# Side-chain swaps in a minibinder against quercetin 2,3-dioxygenase

The target is a bacterial quercetin 2,3-dioxygenase.

Target sequence: MIRIRKSQERGLGRESWLESRHTFSFHTYQDPQHMGFRQLRVINEDRVAAGGGFGMHEHRDMEIFSFVISGALEHQDNLGNREKIGAGELQMFSAGTGIRHSEYNPSEHEEVHFFQIWIFPERQGLSPRYEKKSFDLAKPGLQLIASRDASQGSAVLHQDVRAYYGHLPTGDKIDFSLAVGRHAWLQLVDGRLELNAELLESGDGAALSEEGSLKLAAREKARFLLFDLN

Starting minibinder sequence: MENKEVVDILKEKGLLDPDVEPEDVMVSLIDDELLIQFVPLEPEDEDDEDIAYFDVYLFEVKDGEVVLKDYRYEVQKP

Computed backbone of the complex, before any changes:
Amino acid sequence: MIRIRKSQERGLGRESWLESRHTFSFHTYQDPQHMGFRQLRVINEDRVAAGGGFGMHEHRDMEIFSFVISGALEHQDNLGNREKIGAGELQMFSAGTGIRHSEYNPSEHEEVHFFQIWIFPERQGLSPRYEKKSFDLAKPGLQLIASRDASQGSAVLHQDVRAYYGHLPTGDKIDFSLAVGRHAWLQLVDGRLELNAELLESGDGAALSEEGSLKLAAREKARFLLFDLN
Amino acid sequence: MENKEVVDILKEKGLLDPDVEPEDVMVSLIDDELLIQFVPLEPEDEDDEDIAYFDVYLFEVKDGEVVLKDYRYEVQKP
């Protein structure tokens, strides 16, 4: 079964410096039919104006990553990390027993476009940690960007989830196999993408359950995130 | 399923405080689990006015039984 989450049906968070699209309930956007999917709690597509950002705040017991599509985001936390992440870079942190951090657009002139993903951890009370990884957004195909075992140079994610970044040039296709009992979420960043018999437009998401594979065909050059979920 | 029905059932099972009202919670079925999210709490610090704090309870529904599986305190900033 495939359930489509249309881009325009997402919640909207807006400030003078922020446009955020919420796939699931978040902050002031609350919809009981969209609280998460499997281990996924948050998929936010954010655009932050030059100099804008999120002031110091705390998280607990959540696996959180940000993946930057364009521009740059600057992270600072109480573990002593201060990192700028640009296009194709991912920051991953395990909040565990608690982490405080801020995230700002360090540019005076350019917007940052990124996705923030929250995933339930495999257990509560993990030790807080942070890492940054770089990936090539222009490379065609699938790249594993986060996993439980850090395989293929992916960031560590303390849950039975594998996250991929995908780039399909116009006309390209991929078959992605799901093991029996697995679920998937595909989040289209931009482009037009066929997923089995469904057509996705920019910003659309799709939940897959009881599917053996994802047959992806780019009607227009497509960039996406793909989560293989327990 | 309506918030009232779920809240009443959970109170009868001793899984929610008797003082909880249906309007205090949002109820969702995520996969095979029942998620109860309370309305936002007041910030602990006045400097955090735009931060939302949520108490979130996760129940497993199995063979007609409801069991508390997890509790989370979520901090959400726009």
């Amino acid at each position: 079964m495939i359930r489509i989450r249309k881009s325009q049906e997402r919640g909207l968070g807006r400030e003078s410096w922020l446009e955020s699209r919420h796939t699931f309930s978040f902050h002031t956007y609350q919809d009981p039919q969209h609280m998460g999917f499997r281990q996924l709690r948050v998929i936010n597509e954010d655009r932050v104006a030059a100099g804008g950002g999120f002031g110091m705040h705390e998280h607990r017991d959540m696996e959180i990553f940000s993946f930057v599509i364009s521009g740059a985001l600057e992270h600072q936390d109480n573990l002593g990390n201060r990192e700028k992440i640009g296009a194709g870079e991912l920051q991953m942190f395990s909040a565990g027993t608690g982490i405080r951090h801020s995230e700002y657009n360090p540019s005076e002139h350019e917007e940052v476009h990124f996705f923030q993903i929250w995933i339930f951890p495999e257990r509560q009370g993990l030790s807080p940690r942070y890492e940054k990884k770089s990936f090539d957004l222009a490379k065609p195909g699938l790249q594993l960007i986060a996993s439980r075992d850090a395989s293929q140079g992916s960031a560590v994610l303390h849950q039975d989830v594998r996250a991929y970044y995908g780039h399909l040039p116009t006309g390209d296709k991929i078959d992605f196999s799901l093991a029996v009992g697995r679920h998937a979420w595909l989040q289209l960043v931009d482009g037009r993408l066929e997923l089995n018999a469904e057509l996705l437009e920019s910003g659309d998401g799709a939940a897959l359950s009881e599917e053996g594979s994802l047959k992806l065909a780019a009607r227009e050059k497509a960039r996406f995130l793909l989560f293989d979920l327990n | 399923m309506e918030n009232k029905e779920v809240v009443d059932i959970l109170k009868e099972k001793g899984l929610l405080d008797p003082d909880v009202e249906p309007e205090d919670v949002m109820v969702s079925l995520i996969d095979d689990e029942l998620l109860i999210q309370f309305v936002p709490l007041e910030p602990e610090d006045e400097d955090d006015e735009d931060i939302a704090y949520f108490d979130v309870y996760l129940f497993e529904v199995k063979d007609g039984e409801v069991v508390l599986k997890d509790y989370r305190y979520e901090v959400q900033k726009p």

All structures and binding outcomes here are computer predictions rather than measurements.

## Trial 1: Gln76Ile

What happens when Gln76, on the binder's fourth strand, becomes isoleucine?

The modelled interface deteriorates sharply, so the starting sequence remains the working design. Gln76 lies against the target's Phe26, His27 and Trp118 and hydrogen-bonds to the His27 backbone. With isoleucine, the binder cannot be placed reliably. A branched hydrocarbon has no way to make that bond, which may explain the loss.

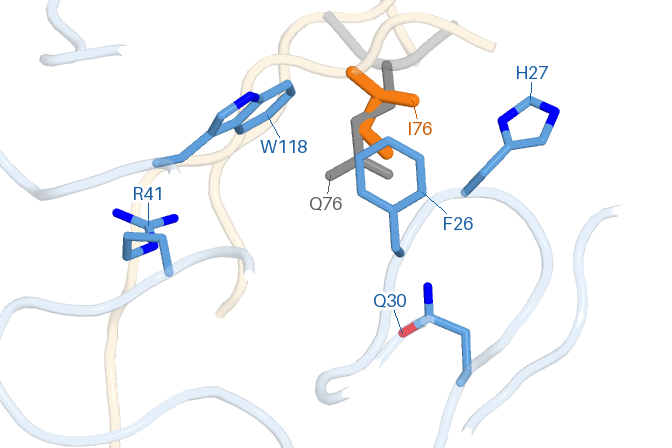
Gln76Ile, with the old side chain in gray, the new one in orange, and target Phe26, His27, Gln30, Arg41 and Trp118 in blue. These views use one predicted model apiece and draw its polar contacts as dashes; the description keeps to bonds found in a majority of the models.

## Trial 2: Asp50Pro

How does proline fare in place of Asp50, in a binder loop?

It is predicted to weaken binding greatly and is set aside. The backbone of Asp50 hydrogen-bonds to target His27, whereas the variant has no dependable docking position. Proline lacks a backbone NH and restricts the chain's angles, so it may distort this loop.

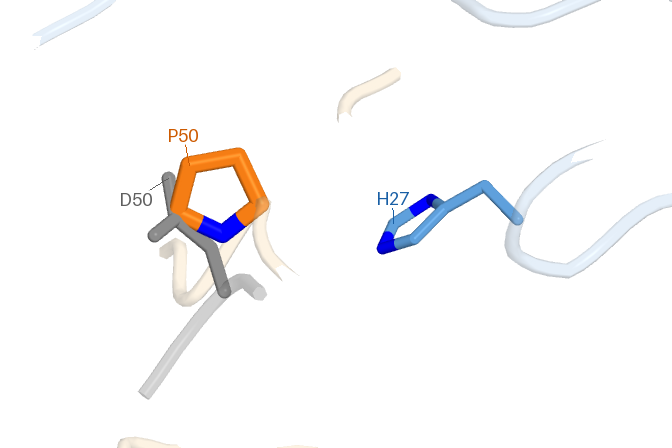
Asp50Pro beside target His27.

## Trial 3: Asp50Leu

What does leucine do at the same position?

It also underperforms badly in silico, and Asp50 stays. Leucine keeps an ordinary backbone, in principle able to bond to target His27, yet no convincing complex emerges. Proline's unusual backbone is therefore unlikely to be the whole explanation. Both results suggest that the small, charged aspartate side chain matters, perhaps by shaping the loop.

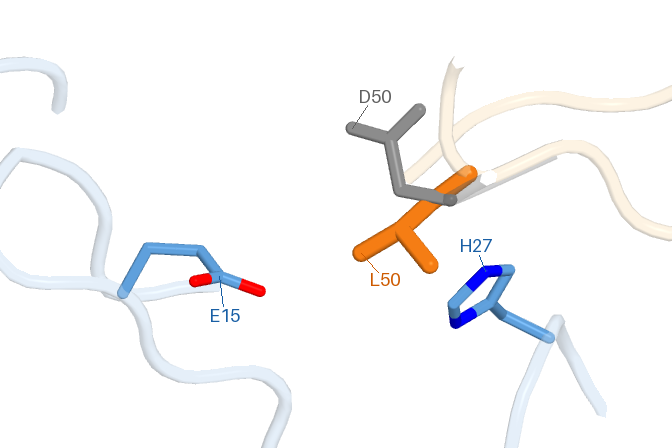
Asp50Leu laid onto the earlier design's pose, near target Glu15 and His27.

## Trial 4: Asp70Ser

What follows when serine replaces Asp70 on the binder's fourth strand?

The modelled interface improves, and this variant becomes the working design. Asp70 hydrogen-bonds to target Gln124, while Ser70 has no persistent partner at this stage. The contacts do not explain the gain, though they show that this hydrogen bond is dispensable in the model.

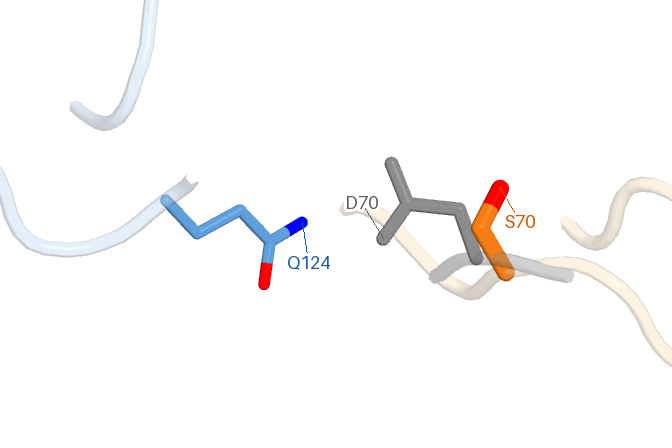
Asp70Ser beside target Gln124.

## Trial 5: Gln37Glu

How does the binder respond to glutamate in place of Gln37 on its second strand?

Predicted binding becomes much weaker, and the swap is dropped. Gln37 hydrogen-bonds to target Gln30; with glutamate, the binder's placement is uncertain. The shape hardly changes, but an amide that can donate hydrogen bonds becomes a charged group that only accepts them. Either the missing donor or the new charge could be responsible.

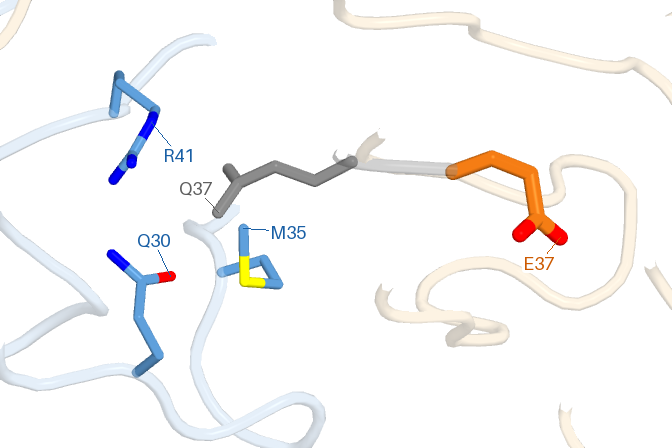
Gln37Glu superimposed on the earlier design's pose, with target Gln30, Met35 and Arg41.

## Trial 6: Gln37Val

And if binder Gln37 becomes valine?

The variant underperforms in silico, though less severely, and Gln37 is retained. Valine makes no lasting contact, so the bond to target Gln30 disappears, and the binder shifts. Its Ser28 moves from target Pro32 to Met35, its Ile30 meets target Phe37, and its Glu33 forms a salt bridge with target Arg38. Meanwhile, binder Glu74 and Lys77 lose their packing against target Arg41 and Phe54, respectively. Together, the swaps at position 37 suggest a need for glutamine's neutral amide.

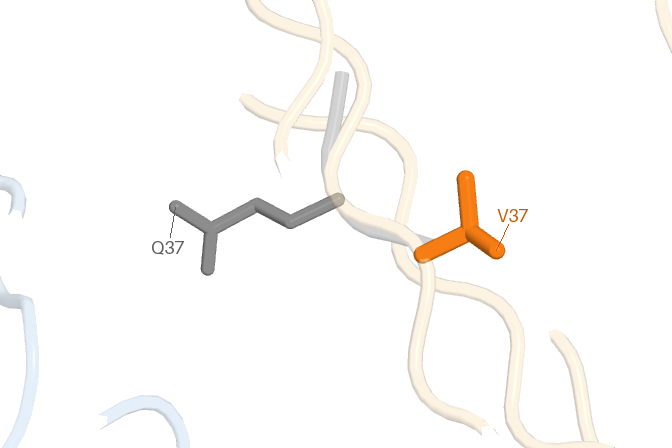
Gln37Val with the old binder laid onto the new pose and no target residue near enough to draw.

## Trial 7: Gln76Tyr

What is the effect of tyrosine at binder position 76?

The swap is predicted to weaken binding drastically, leaving the working design unchanged. Gln76 fits against target Phe26 and Trp118 while bonding to the His27 backbone, but the tyrosine variant finds no reliable fit. An aromatic ring might seem suited to these neighbours. Like isoleucine, however, it probably cannot reproduce the slim shape and hydrogen-bond geometry of glutamine.

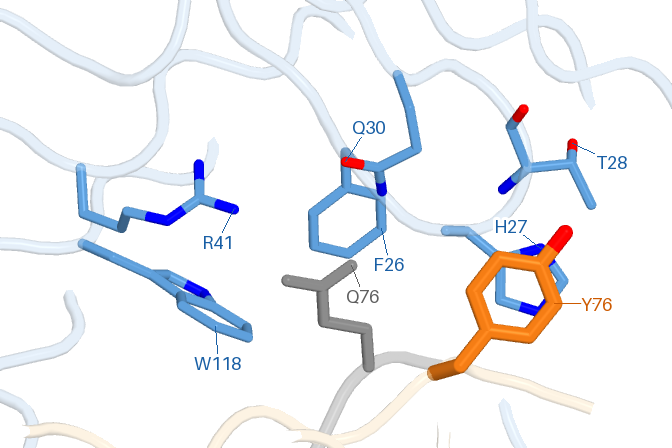
Gln76Tyr overlaid on the earlier design's pose, among target residues including Phe26, His27 and Trp118.

## Trial 8: Val75Arg

Does arginine in place of Val75, on the binder's fourth strand, help or hurt?

The modelled interface deteriorates severely, so valine stays. Val75 rests against target Glu58. Although arginine could in principle pair with that acid, the variant yields no trustworthy bound arrangement. Valine's compact shape and preference for strands may matter more than a possible salt bridge.

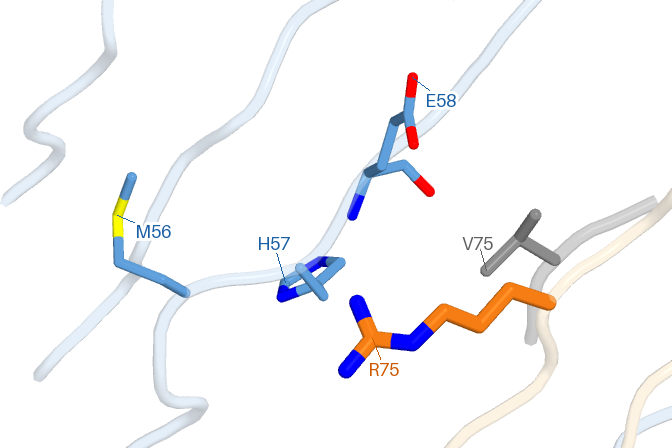
Val75Arg with target Met56, His57 and Glu58.

## Trial 9: Glu74Asp

What comes of shortening Glu74, on the same binder strand, to aspartate?

The variant falls far behind in silico and is discarded. Glu74 lies along target Arg41 and forms a salt bridge with it; with aspartate, the model cannot settle on a complex. Since the charge is preserved, the likely problem is reach, although aspartate's poorer fit to strands may contribute.

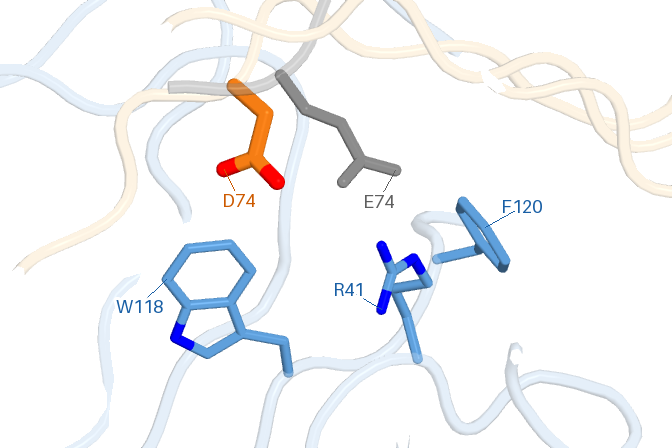
Glu74Asp with target Arg41, Trp118 and Phe120.

## Trial 10: Phe54Ser

How does serine compare with Phe54 on the binder's third strand?

It is predicted to weaken binding by a wide margin, and phenylalanine is kept. The ring leans on target Gln30, while the serine variant has no well-defined position on the target. Removing so much side chain plausibly costs interface packing and may also loosen the binder's own sheet.

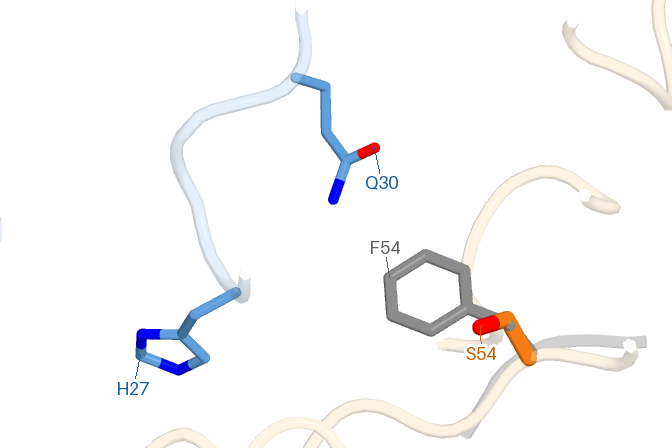
Binder Phe54Ser near target His27 and Gln30.

## Trial 11: Glu33Ile

What changes when isoleucine replaces Glu33 on the binder's second strand?

The variant outperforms the working design in silico and takes its place. Glu33 has no consistent target contact, whereas Ile33 nestles against target Arg38, whose long side chain offers hydrocarbon surface as well as charge. Binder Asp32 gains a salt bridge to that arginine, and binder Ser28 and Leu35 now touch target Met35.

Ser28 gives up its packing and hydrogen bond with target Pro32, and binder Arg72 no longer sits close to the like-charged target Arg41. The benefit may come from this wider adjustment as much as from isoleucine's own contact.

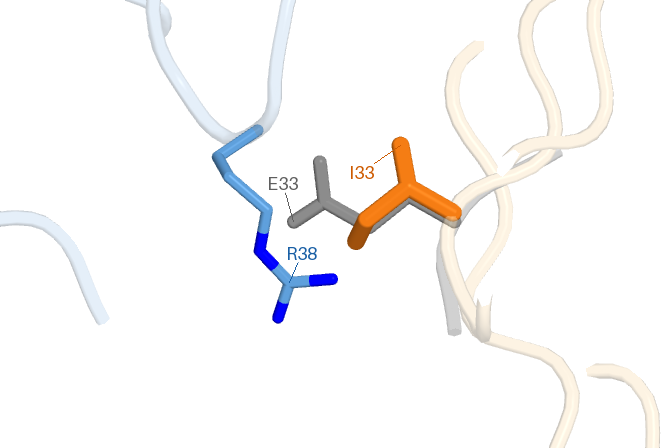
Glu33Ile beside target Arg38, with the old binder laid onto the new pose.

## Trial 12: Ser28Trp

What does tryptophan do in place of Ser28 on the binder's first strand?

The modelled interface deteriorates markedly, and the swap is not kept. Ser28 sits against target Met35, but with tryptophan no credible docking is found. The bulky ring probably needs more room than this part of the interface allows.

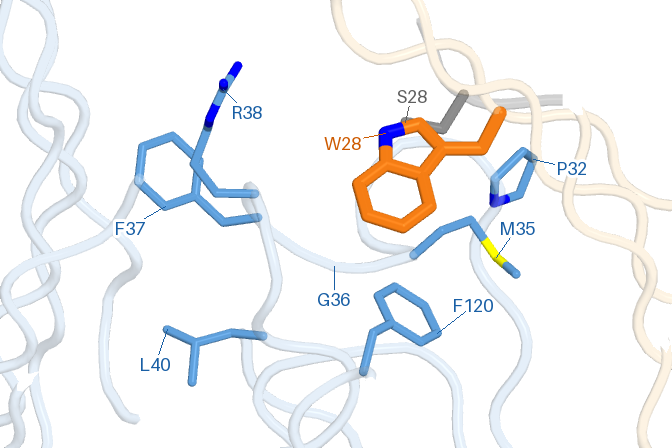
Ser28Trp among target residues including Pro32, Met35, Phe37 and Arg38.

## Trial 13: Glu74Gln

What if binder Glu74 becomes glutamine?

Binding is predicted to weaken steeply, so Glu74 remains. In the working design it contacts target Arg41 and Trp118 and is salt-bridged to the arginine. Glutamine keeps the length but removes the charge, and the binder's position becomes unreliable. Read alongside Glu74Asp, this suggests that the site needs both reach and negative charge.

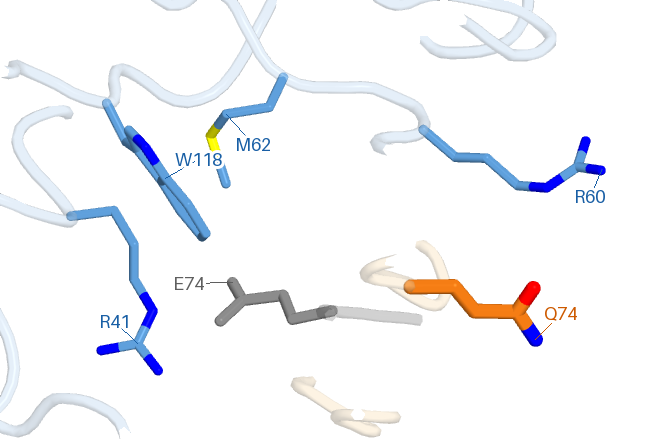
Glu74Gln placed on the earlier design's pose, with target Arg41, Arg60, Met62 and Trp118.

## Trial 14: Pro78Tyr

How does tyrosine fare in place of Pro78, at the binder's C-terminus?

It underperforms in silico, and proline stays. Both residues lie against target Glu15 and His27, but elsewhere binder Phe54 loses its contact with target Gln30. The larger ring may disturb the fit at a distance without gaining a new partner.

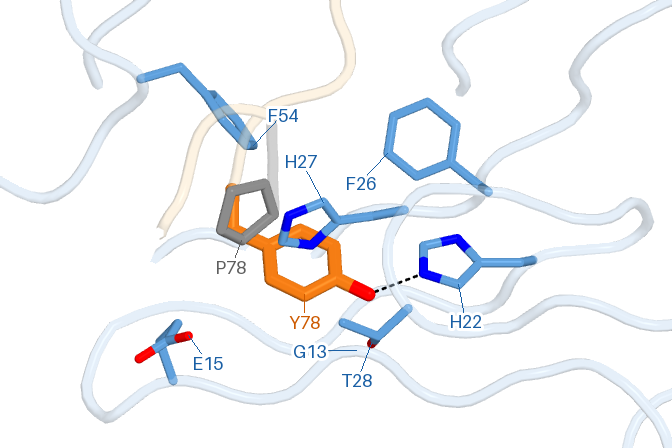
Pro78Tyr among target residues including Glu15, His22, Phe26 and His27.

## Trial 15: Lys77Val

What results from exchanging Lys77, in the binder's tail, for valine?

The swap is predicted to strengthen binding and joins the working design. Lys77 touches target His57; Val77 keeps that contact and also meets target Phe54. Binder Ser70 now rests against target Gln124 as well. A compact hydrophobic group probably suits the histidine and phenylalanine rings better than a flexible, charged lysine does.

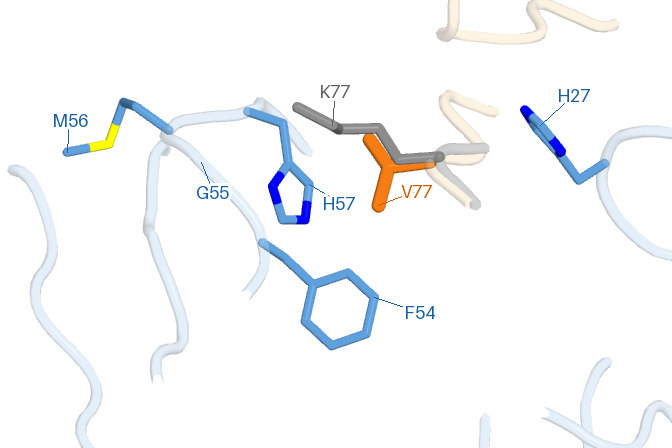
Lys77Val with target His27, Phe54, Gly55, Met56 and His57.

## Trial 16: Tyr71Lys

What happens when lysine replaces Tyr71 on the binder's fourth strand?

The modelled interface improves, and the swap is carried forward. Either residue hydrogen-bonds through its backbone to target Gln124, so the local contact does not explain the difference. Elsewhere, binder Asp31 regains a salt bridge with target Arg38, and binder Arg72 settles against target Asp61. The effect may be indirect, through a small adjustment in how the binder sits.

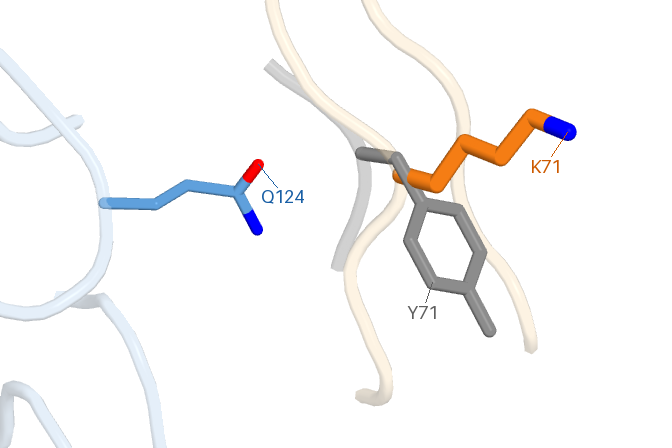
Tyr71Lys beside target Gln124.

## Glu33Ile/Asp70Ser/Tyr71Lys/Lys77Val

The best design overall combines these swaps. It far outperforms the starting sequence in silico, and its interface is predicted with confidence.

Final sequence: MENKEVVDILKEKGLLDPDVEPEDVMVSLIDDILLIQFVPLEPEDEDDEDIAYFDVYLFEVKDGEVVLKSKRYEVQVP

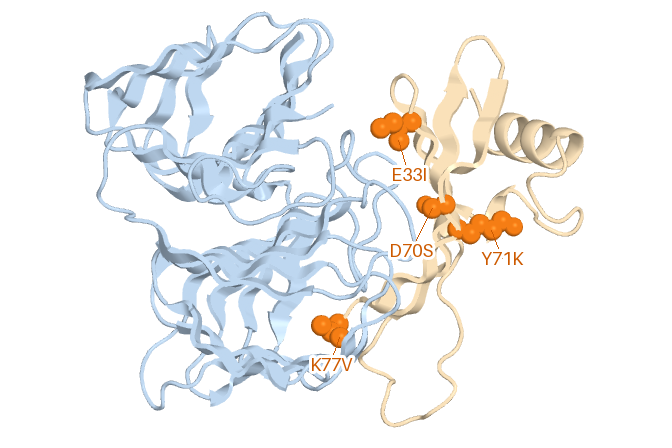
The whole final complex, with the target in pale blue, the binder in pale orange and the Glu33Ile/Asp70Ser/Tyr71Lys/Lys77Val side chains as orange spheres.

## What this target wants from a binder

The predictions favor closely matched polar side chains on the binder's strands. Position 74 prefers glutamate, with the length and charge to pair with target Arg41. Positions 76 and 37 prefer glutamine: in the final model, the former bonds to the target's His27 backbone beside Phe26 and Trp118, and the latter to target Gln30 and Arg41. In the loop whose backbone meets target His27, binder Asp50 is favored over proline and leucine.

Around these, the predictions favor nonpolar packing: binder Phe54 on target Gln30, Val75 on target Glu58, Ile33 on target Arg38, Val77 on target Phe54 and His57, and Pro78 on target Glu15 and His27. Binder Asp31 and Asp32 complement the charge of target Arg38. Small serine suits binder position 28, while Ser70 and Lys71 are preferred for less clear reasons.

The changes to avoid, by these predictions, are shortening or neutralizing binder Glu74, giving up the amide at 37 or 76, making 50 nonpolar, trading the ring at 54 for serine, and adding bulk at 28, 75 or 78. Even swaps that look conservative can be very costly in the model when they alter the reach, charge or hydrogen bonding of a side chain already engaged with the target.